A phenylalanine stood among the polar and charged side chains of a helical site on the target, a nucleotidyltransferase substrate binding protein from Gammaproteobacteria. The binder modelled against this site was a nanobody of 121 residues.

Target sequence: MLYLNVEHLRRCMQTLDSSLTFYRKAEPDSIDQEVFRNAIIKSYELTQETAFKLLKKALKAYGHGGKKLESIPIKTFCAWLLIMT

Starting nanobody: QVQLVESGGGLVQAGGSLRLSCAASGFTLADSNPYWYRQAPGKEREWVAAISAGGDFIRYADSVKGRFTISRDNAKNTVYLQMNSLKPEDTAVYYCNVDDRLLFRLLKDYWGQGTQVTVSA

Predicted structure:
């Protein structure tokens, strides 16, 4: 049985969403705007990384090797996930 | 249906305290980024305080720093604004607001009807 824990991904996406909201409303050229811009960048990177790790784990459980998964373009990877689910 | 209802306003003497509440229904407040705004007669609405989902960010307008505290109680689906050391300049209608969220795509810009705070000299 496949088990996927998505709570870390949810938190990353939540932080990204909050960072975007606070960035949009921060004073232009303020220290806070810079803080939120950096939080957007970091949260985006973590969200991508976490999502990819989950997708690779799911595809590996359905018989796809990790090395083969790493050579597959993101668009193809997402298409496989849609087919498998 | 999404609804925000403010309460806790009233008349208070300068130096006093009030606690405003914003009760949410129709969505989970814990996943949102609630904001407090206020509008004095004849003035534009101004931002007062905000708290992010998860509590990563808490921010205050310079005019209220050290006197006001935003918090939330997710079990009651409610956000609060504790207002201490109130001044006549704090007299306004106070509104809570929840922005549209990227992940959950709620209706844009939910606003309550507001609660009046009047601070007498």
């Amino acid at each position: 049985m496949l088990y996927l824990n998505v709570e870390h991904l949810r938190r990353c996406m939540q932080t990204l969403d909050s960072s975007l909201t606070f960035y949009r409303k921060a004073e232009p050229d303020s220290i806070d705007q810079e803080v939120f811009r950096n939080a957007i960048i970091k949260s985006y990177e973590l969200t991508q990384e976490t999502a990819f790790k989950l997708l690779k784990k799911a595809l590996k459980a359905y018989g796809h090797g990790g090395k083969k998964l790493e050579s597959i373009p993101i668009k193809t990877f997402c298409a496989w996930l849609l087919i498998m689910t | 249906q999404v609804q925000l209802v403010e309460s806790g306003g009233g008349l208070v003497q300068a130096g006093g305290s009030l606690r405003l509440s914003c009760a949410a229904s129709g969505f989970t407040l814990a996943d949102s980024n609630p904001y407090w705004y206020r509008q004095a007669p004849g003035k534009e609405r101004e931002w007062v305080a905000a708290i992010s989902a998860g509590g990563d960010f808490i921010r205050y307008a310079d005019s209220v720093k050290g006197r006001f505290t935003i918090s939330r109680d997710n079990a009651k689906n409610t956000v609060y604004l504790q207002m201490n050391s109130l001044k006549p300049e704090d007299t306004a209608v106070y509104y809570c607001n929840v922005d549209d969220r990227l992940l959950f795509r709620l209706l844009k810009d939910y606003w309550g009807q507001g609660t009046q705070v009047t601070v007498s000299a």

All structures and outcomes here were predicted by computer, and none was measured. Residues were numbered sequentially along each chain, without an antibody numbering scheme. Each design was made from the best one so far, called the parent sequence, and compared with it.

The first design carried R59Y in CDR2, replacing an arginine that lay against target F22 and F36 and formed a salt bridge with target D32. According to the prediction, the variant bound far worse than the parent sequence. It could not be placed reliably on the target. Tyrosine offered a ring to the aromatic residues, but probably could not make up for the lost charge pair.

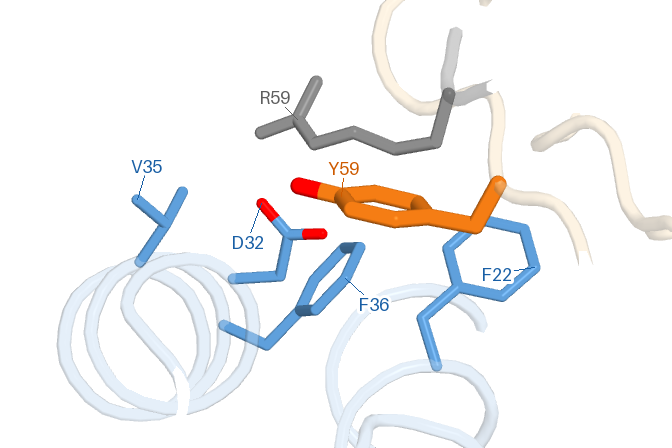
R59Y near target F22, D32 and F36, with the old side chain gray, the new one orange and target residues blue. In every panel, a dashed line is a polar contact in that particular model; the text counts only contacts that most of the models share.

F57L changed a CDR2 phenylalanine that rested on target S18, S19, F22 and F36. Under this mutation, predicted binding was much worse, and no dependable complex emerged. Leucine kept the hydrophobic character, so the position may have needed the breadth of a flat ring.

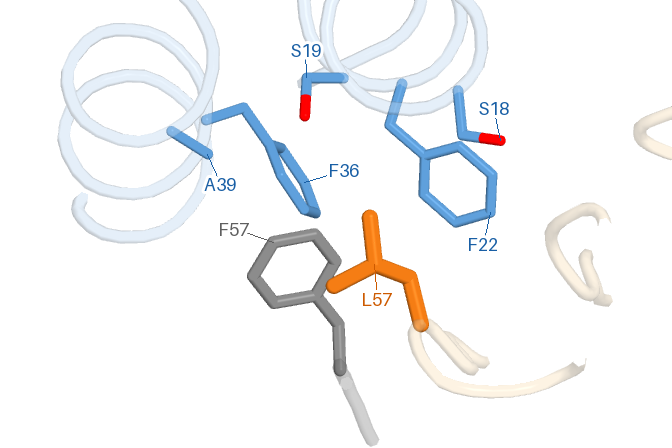
F57L beside target S18, S19, F22 and F36.

S52K replaced a small CDR2 serine that touched target F22. With lysine there, the nanobody's modelled hold loosened sharply. Its position became uncertain, plausibly because a long, charged side chain had no room beside the target's ring.

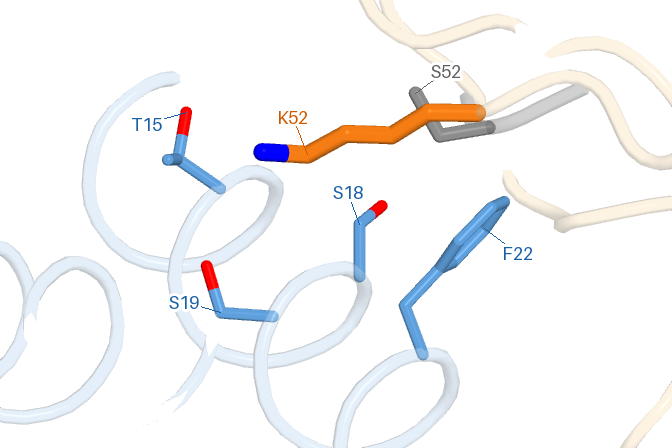
S52K laid onto the parent pose, near target S18 and F22.

R59K returned to the arginine that met target F22, D32 and F36. The mutation seemed, in the prediction, to hurt binding severely, leaving no trustworthy arrangement to inspect. Since both lysine and tyrosine fell short, arginine probably contributed a combination of positive charge, reach and a flat group able to lie against rings.

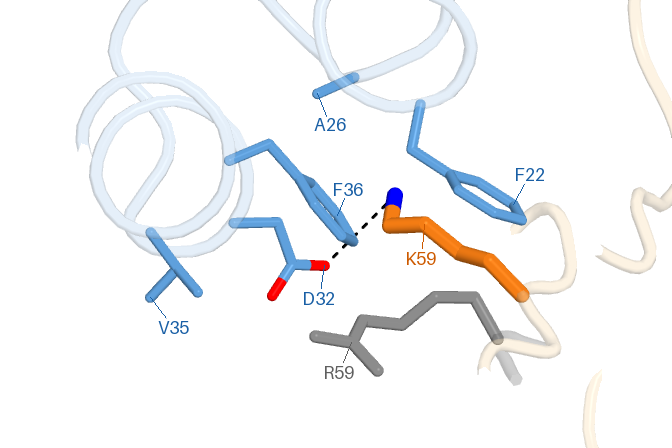
R59K with target F22, D32 and F36.

In CDR3, R101F exchanged an arginine that lay against target D17 and formed a salt bridge with it. The result was predicted to be a far looser binder than the parent sequence, with no well-defined placement. A nonpolar ring was presumably a poor neighbour for the target's carboxylate.

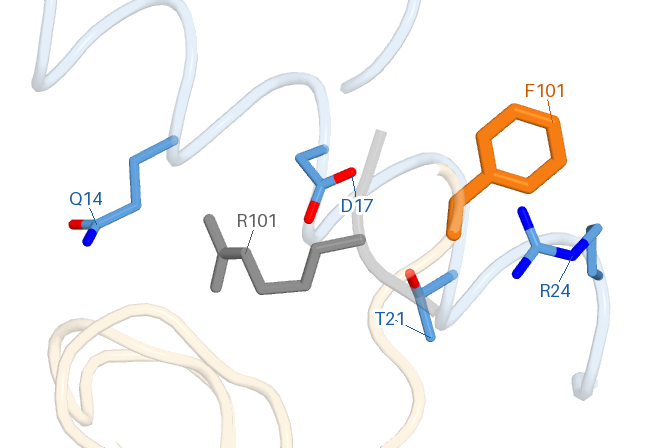
R101F laid onto the parent pose, near target Q14 and D17.

L102N altered the adjacent CDR3 residue, whose backbone made a hydrogen bond to target D17. This variant was predicted to bind better, and it became the parent sequence. The asparagine hydrogen-bonded to target D17, T21 and R24 and touched L20. These polar links apparently outweighed the loss of the salt bridge from binder R101 and the approach of binder D100 to the like-charged target D17.

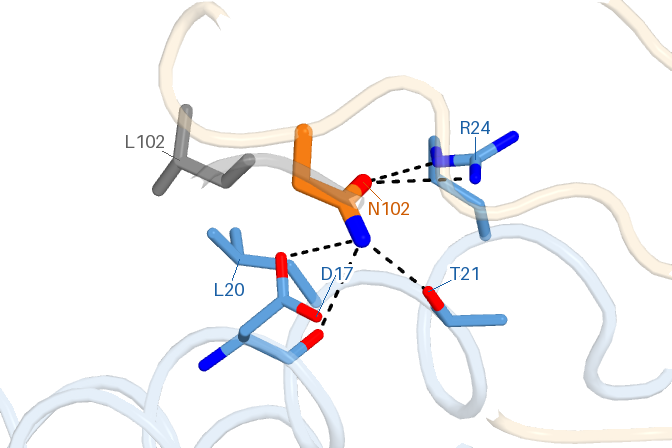
L102N among target D17, L20, T21 and R24.

N102K/L103I changed that hydrogen-bonding asparagine together with a CDR3 leucine that leaned on target L20. Under the pair, computed binding was far worse, and the complex could not be modelled with confidence. Lysine might have broken the hydrogen bonds or been repelled by target R24, but this design alone could not separate the two mutations.

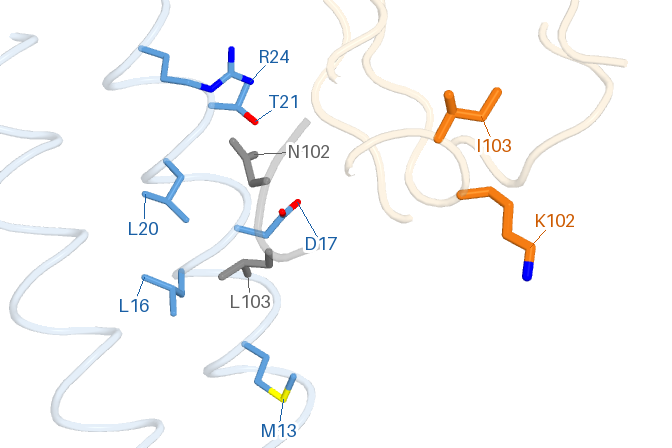
N102K/L103I laid onto the parent pose, near target D17, L20, T21 and R24.

G54L added a side chain to a CDR2 glycine that only grazed target R11 and Q14. The predicted hold tightened, and the mutation was carried forward. Leucine settled against both residues, while binder F57 reached target T15 and binder D31 gained a backbone hydrogen bond to target Q14. Long polar side chains have nonpolar stems, and leucine probably helped by covering them.

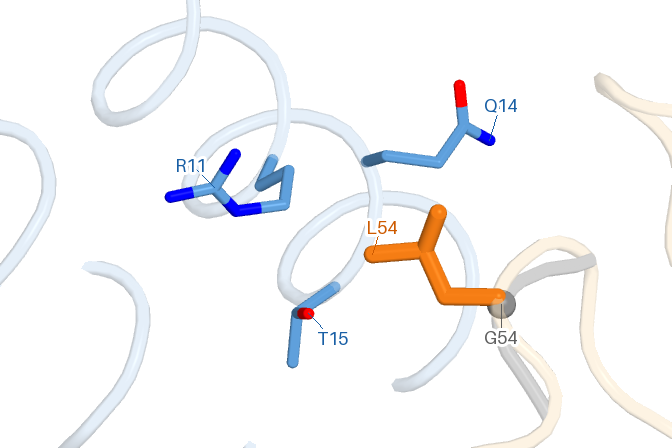
G54L beside target R11, Q14 and T15.

N33D/F57Y involved two loops. In CDR1, N33 had hydrogen-bonded to target S18 and touched T21 and F22, while the nanobody's F57 had covered target T15, S18, S19, F22, F36 and A39. Together the mutations appeared to do great harm to predicted binding. The nanobody shifted, leaving its D33 without a steady partner and its Y57 against target W80, outside the original site. The added hydroxyl may not have fitted the snug space, though either mutation could have been responsible.

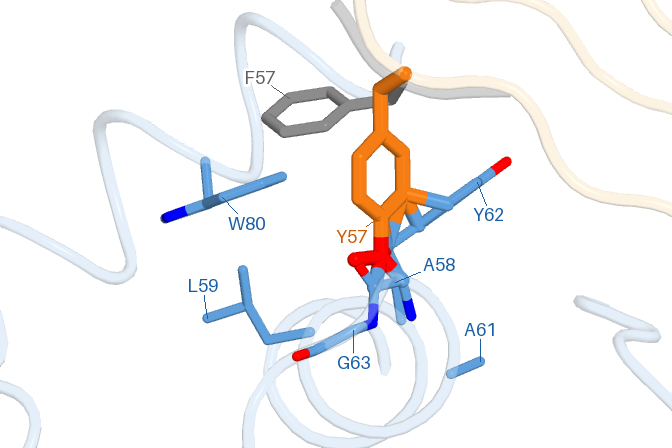
F57Y with the parent binder laid onto the new pose, near target L59, Y62 and W80.

L103I was then made alone, at a leucine that by now only brushed target L16, D17 and L20. The design was computed to be about as tight a binder as the parent sequence, which was retained. Isoleucine made just a glancing contact with target L20. This tolerance suggested that lysine had caused the trouble in N102K/L103I, although the parent sequence had changed in between.

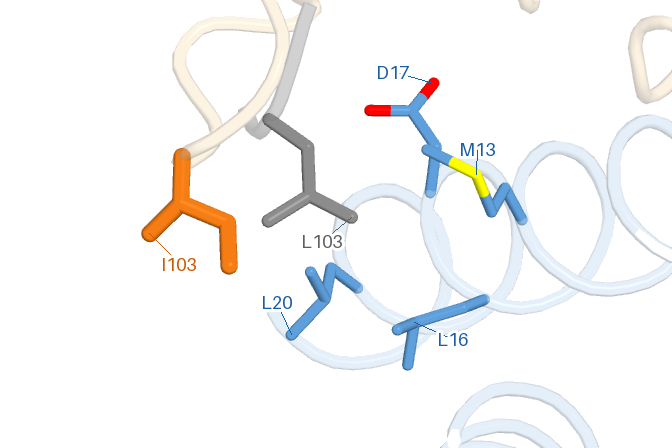
L103I near target L16, D17 and L20.

S52Y put an aromatic ring in place of the serine next to target F22. The prediction had this variant binding far worse than the parent sequence, with no credible docking arrangement. As with lysine, crowding was the likely cause.

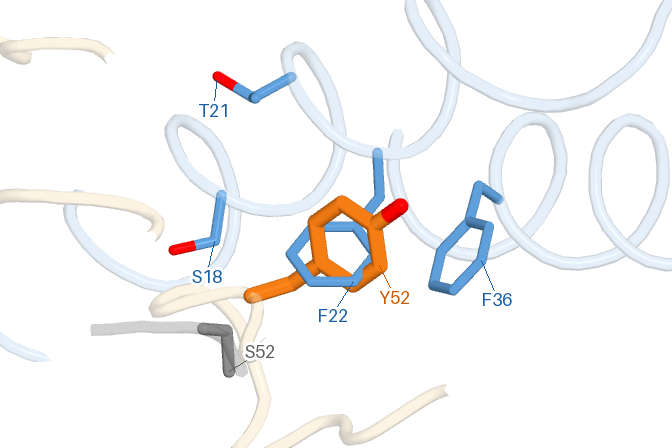
S52Y laid onto the parent pose, near target S18, F22 and F36.

S52D/L54F changed the same serine beside target F22, along with the leucine covering target R11 and Q14. Under these mutations, modelled binding was worse. Aspartate touched target S18 as well as F22, and phenylalanine kept the leucine's partners. However, binder D56 lost its hydrogen bond to target T15, and binder F57 lost touch with target T15 and A39. One or both larger side chains may have nudged CDR2 out of place.

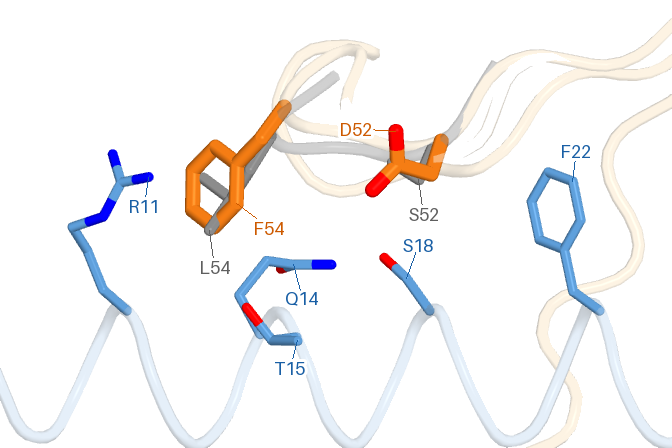
S52D/L54F with target R11, Q14, S18 and F22.

Y35I replaced a CDR1 tyrosine that lay across target F22 and K25. With isoleucine, the computed hold loosened greatly. The new side chain reached only K25. Binder N33 gained a hydrogen bond to target T21 but left F22, and binder N97 lost its bond to target K25. The tyrosine ring seemed both to cover the helix and to support neighbouring contacts.

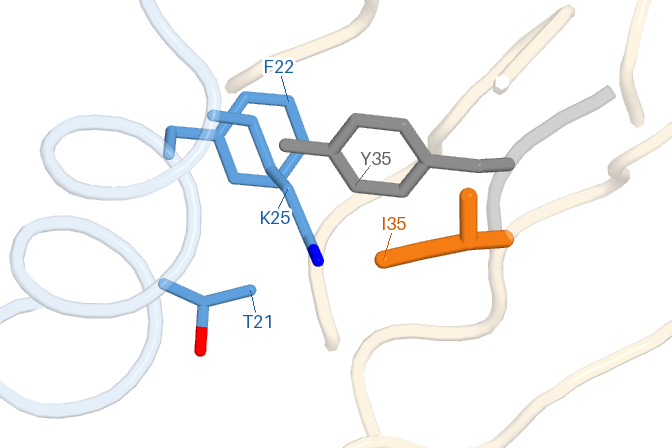
Y35I beside target T21, F22 and K25.

N33D/N102L changed the CDR1 asparagine that met target S18, T21 and F22, and restored leucine where the CDR3 asparagine met target D17, L20 and T21. The pair seemed to help predicted binding, and this design became the parent sequence. Binder D33 hydrogen-bonded to both S18 and T21 of the target, while binder L102 touched target L20 and bonded through its backbone to D17. Binder R101 also gained a hydrogen bond to target Q14.

Aspartate may have taken over the bond to target T21, making the once helpful asparagine at 102 dispensable, but neither mutation was tested alone in this background. The result also cast suspicion on F57Y in the earlier pairing.

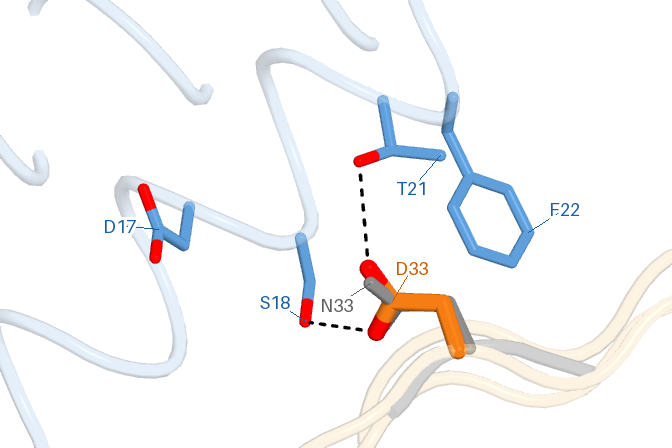
N33D among target D17, S18, T21 and F22.

S52T added a single methyl group to the serine touching target F22. The resulting nanobody was expected to be a much looser binder than the parent sequence. Threonine contacted target S18 and F22, but hydrogen bonds from binder D33 to target T21 and from framework Y37 to target K25 disappeared. Even this small branch apparently disturbed the fit along the helix.

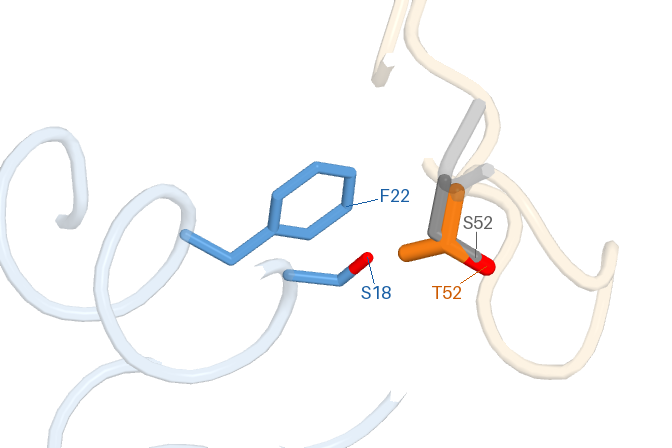
S52T next to target S18 and F22.

D56N removed the charge from a CDR2 aspartate that hydrogen-bonded to target T15. By the prediction, the variant bound about as well as the parent sequence, and it was not kept. Asparagine preserved the hydrogen bond, so the charge itself probably mattered little.

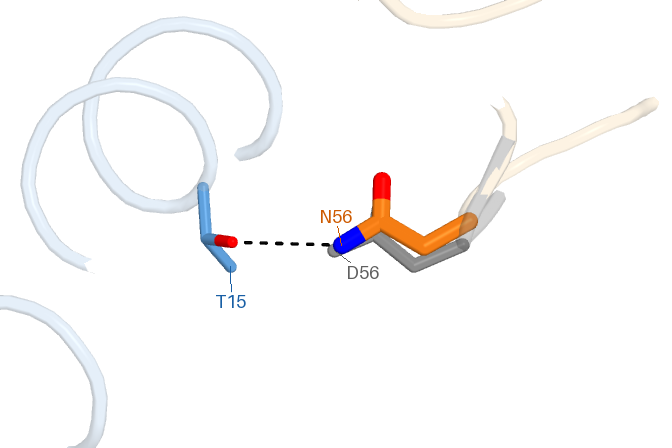
D56N beside target T15.

The best design overall was the one produced by N33D/N102L. With position 102 back at leucine, it differed from the start only by N33D/G54L, yet it was predicted to bind far better, with a confidently modelled interface.

Final nanobody: QVQLVESGGGLVQAGGSLRLSCAASGFTLADSDPYWYRQAPGKEREWVAAISALGDFIRYADSVKGRFTISRDNAKNTVYLQMNSLKPEDTAVYYCNVDDRLLFRLLKDYWGQGTQVTVSA

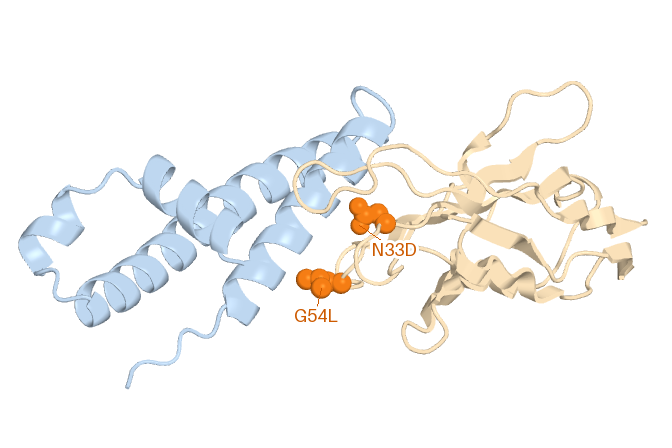
The whole final complex, with the target pale blue, the binder pale orange and side chains that differ from the start as orange spheres.

The predictions favored a binder that surrounded target F22 with aromatic Y35 and F57, a small S52, and an R59 that also paired with target D32. Around that core, they favored leucine at 54 over target R11 and Q14, and aspartate at 33 bonding to target S18 and T21, in combination with leucine at 102. CDR3 supplied complementary charges, with D99 facing target R24 and K25 and R101 facing target D17. Binder positions 56 and 103 tolerated conservative mutations. The changes to avoid were enlarging S52, trading the rings at 35 or 57 for aliphatic side chains, replacing the arginines at 59 or 101, and probably placing tyrosine at 57 or lysine at 102.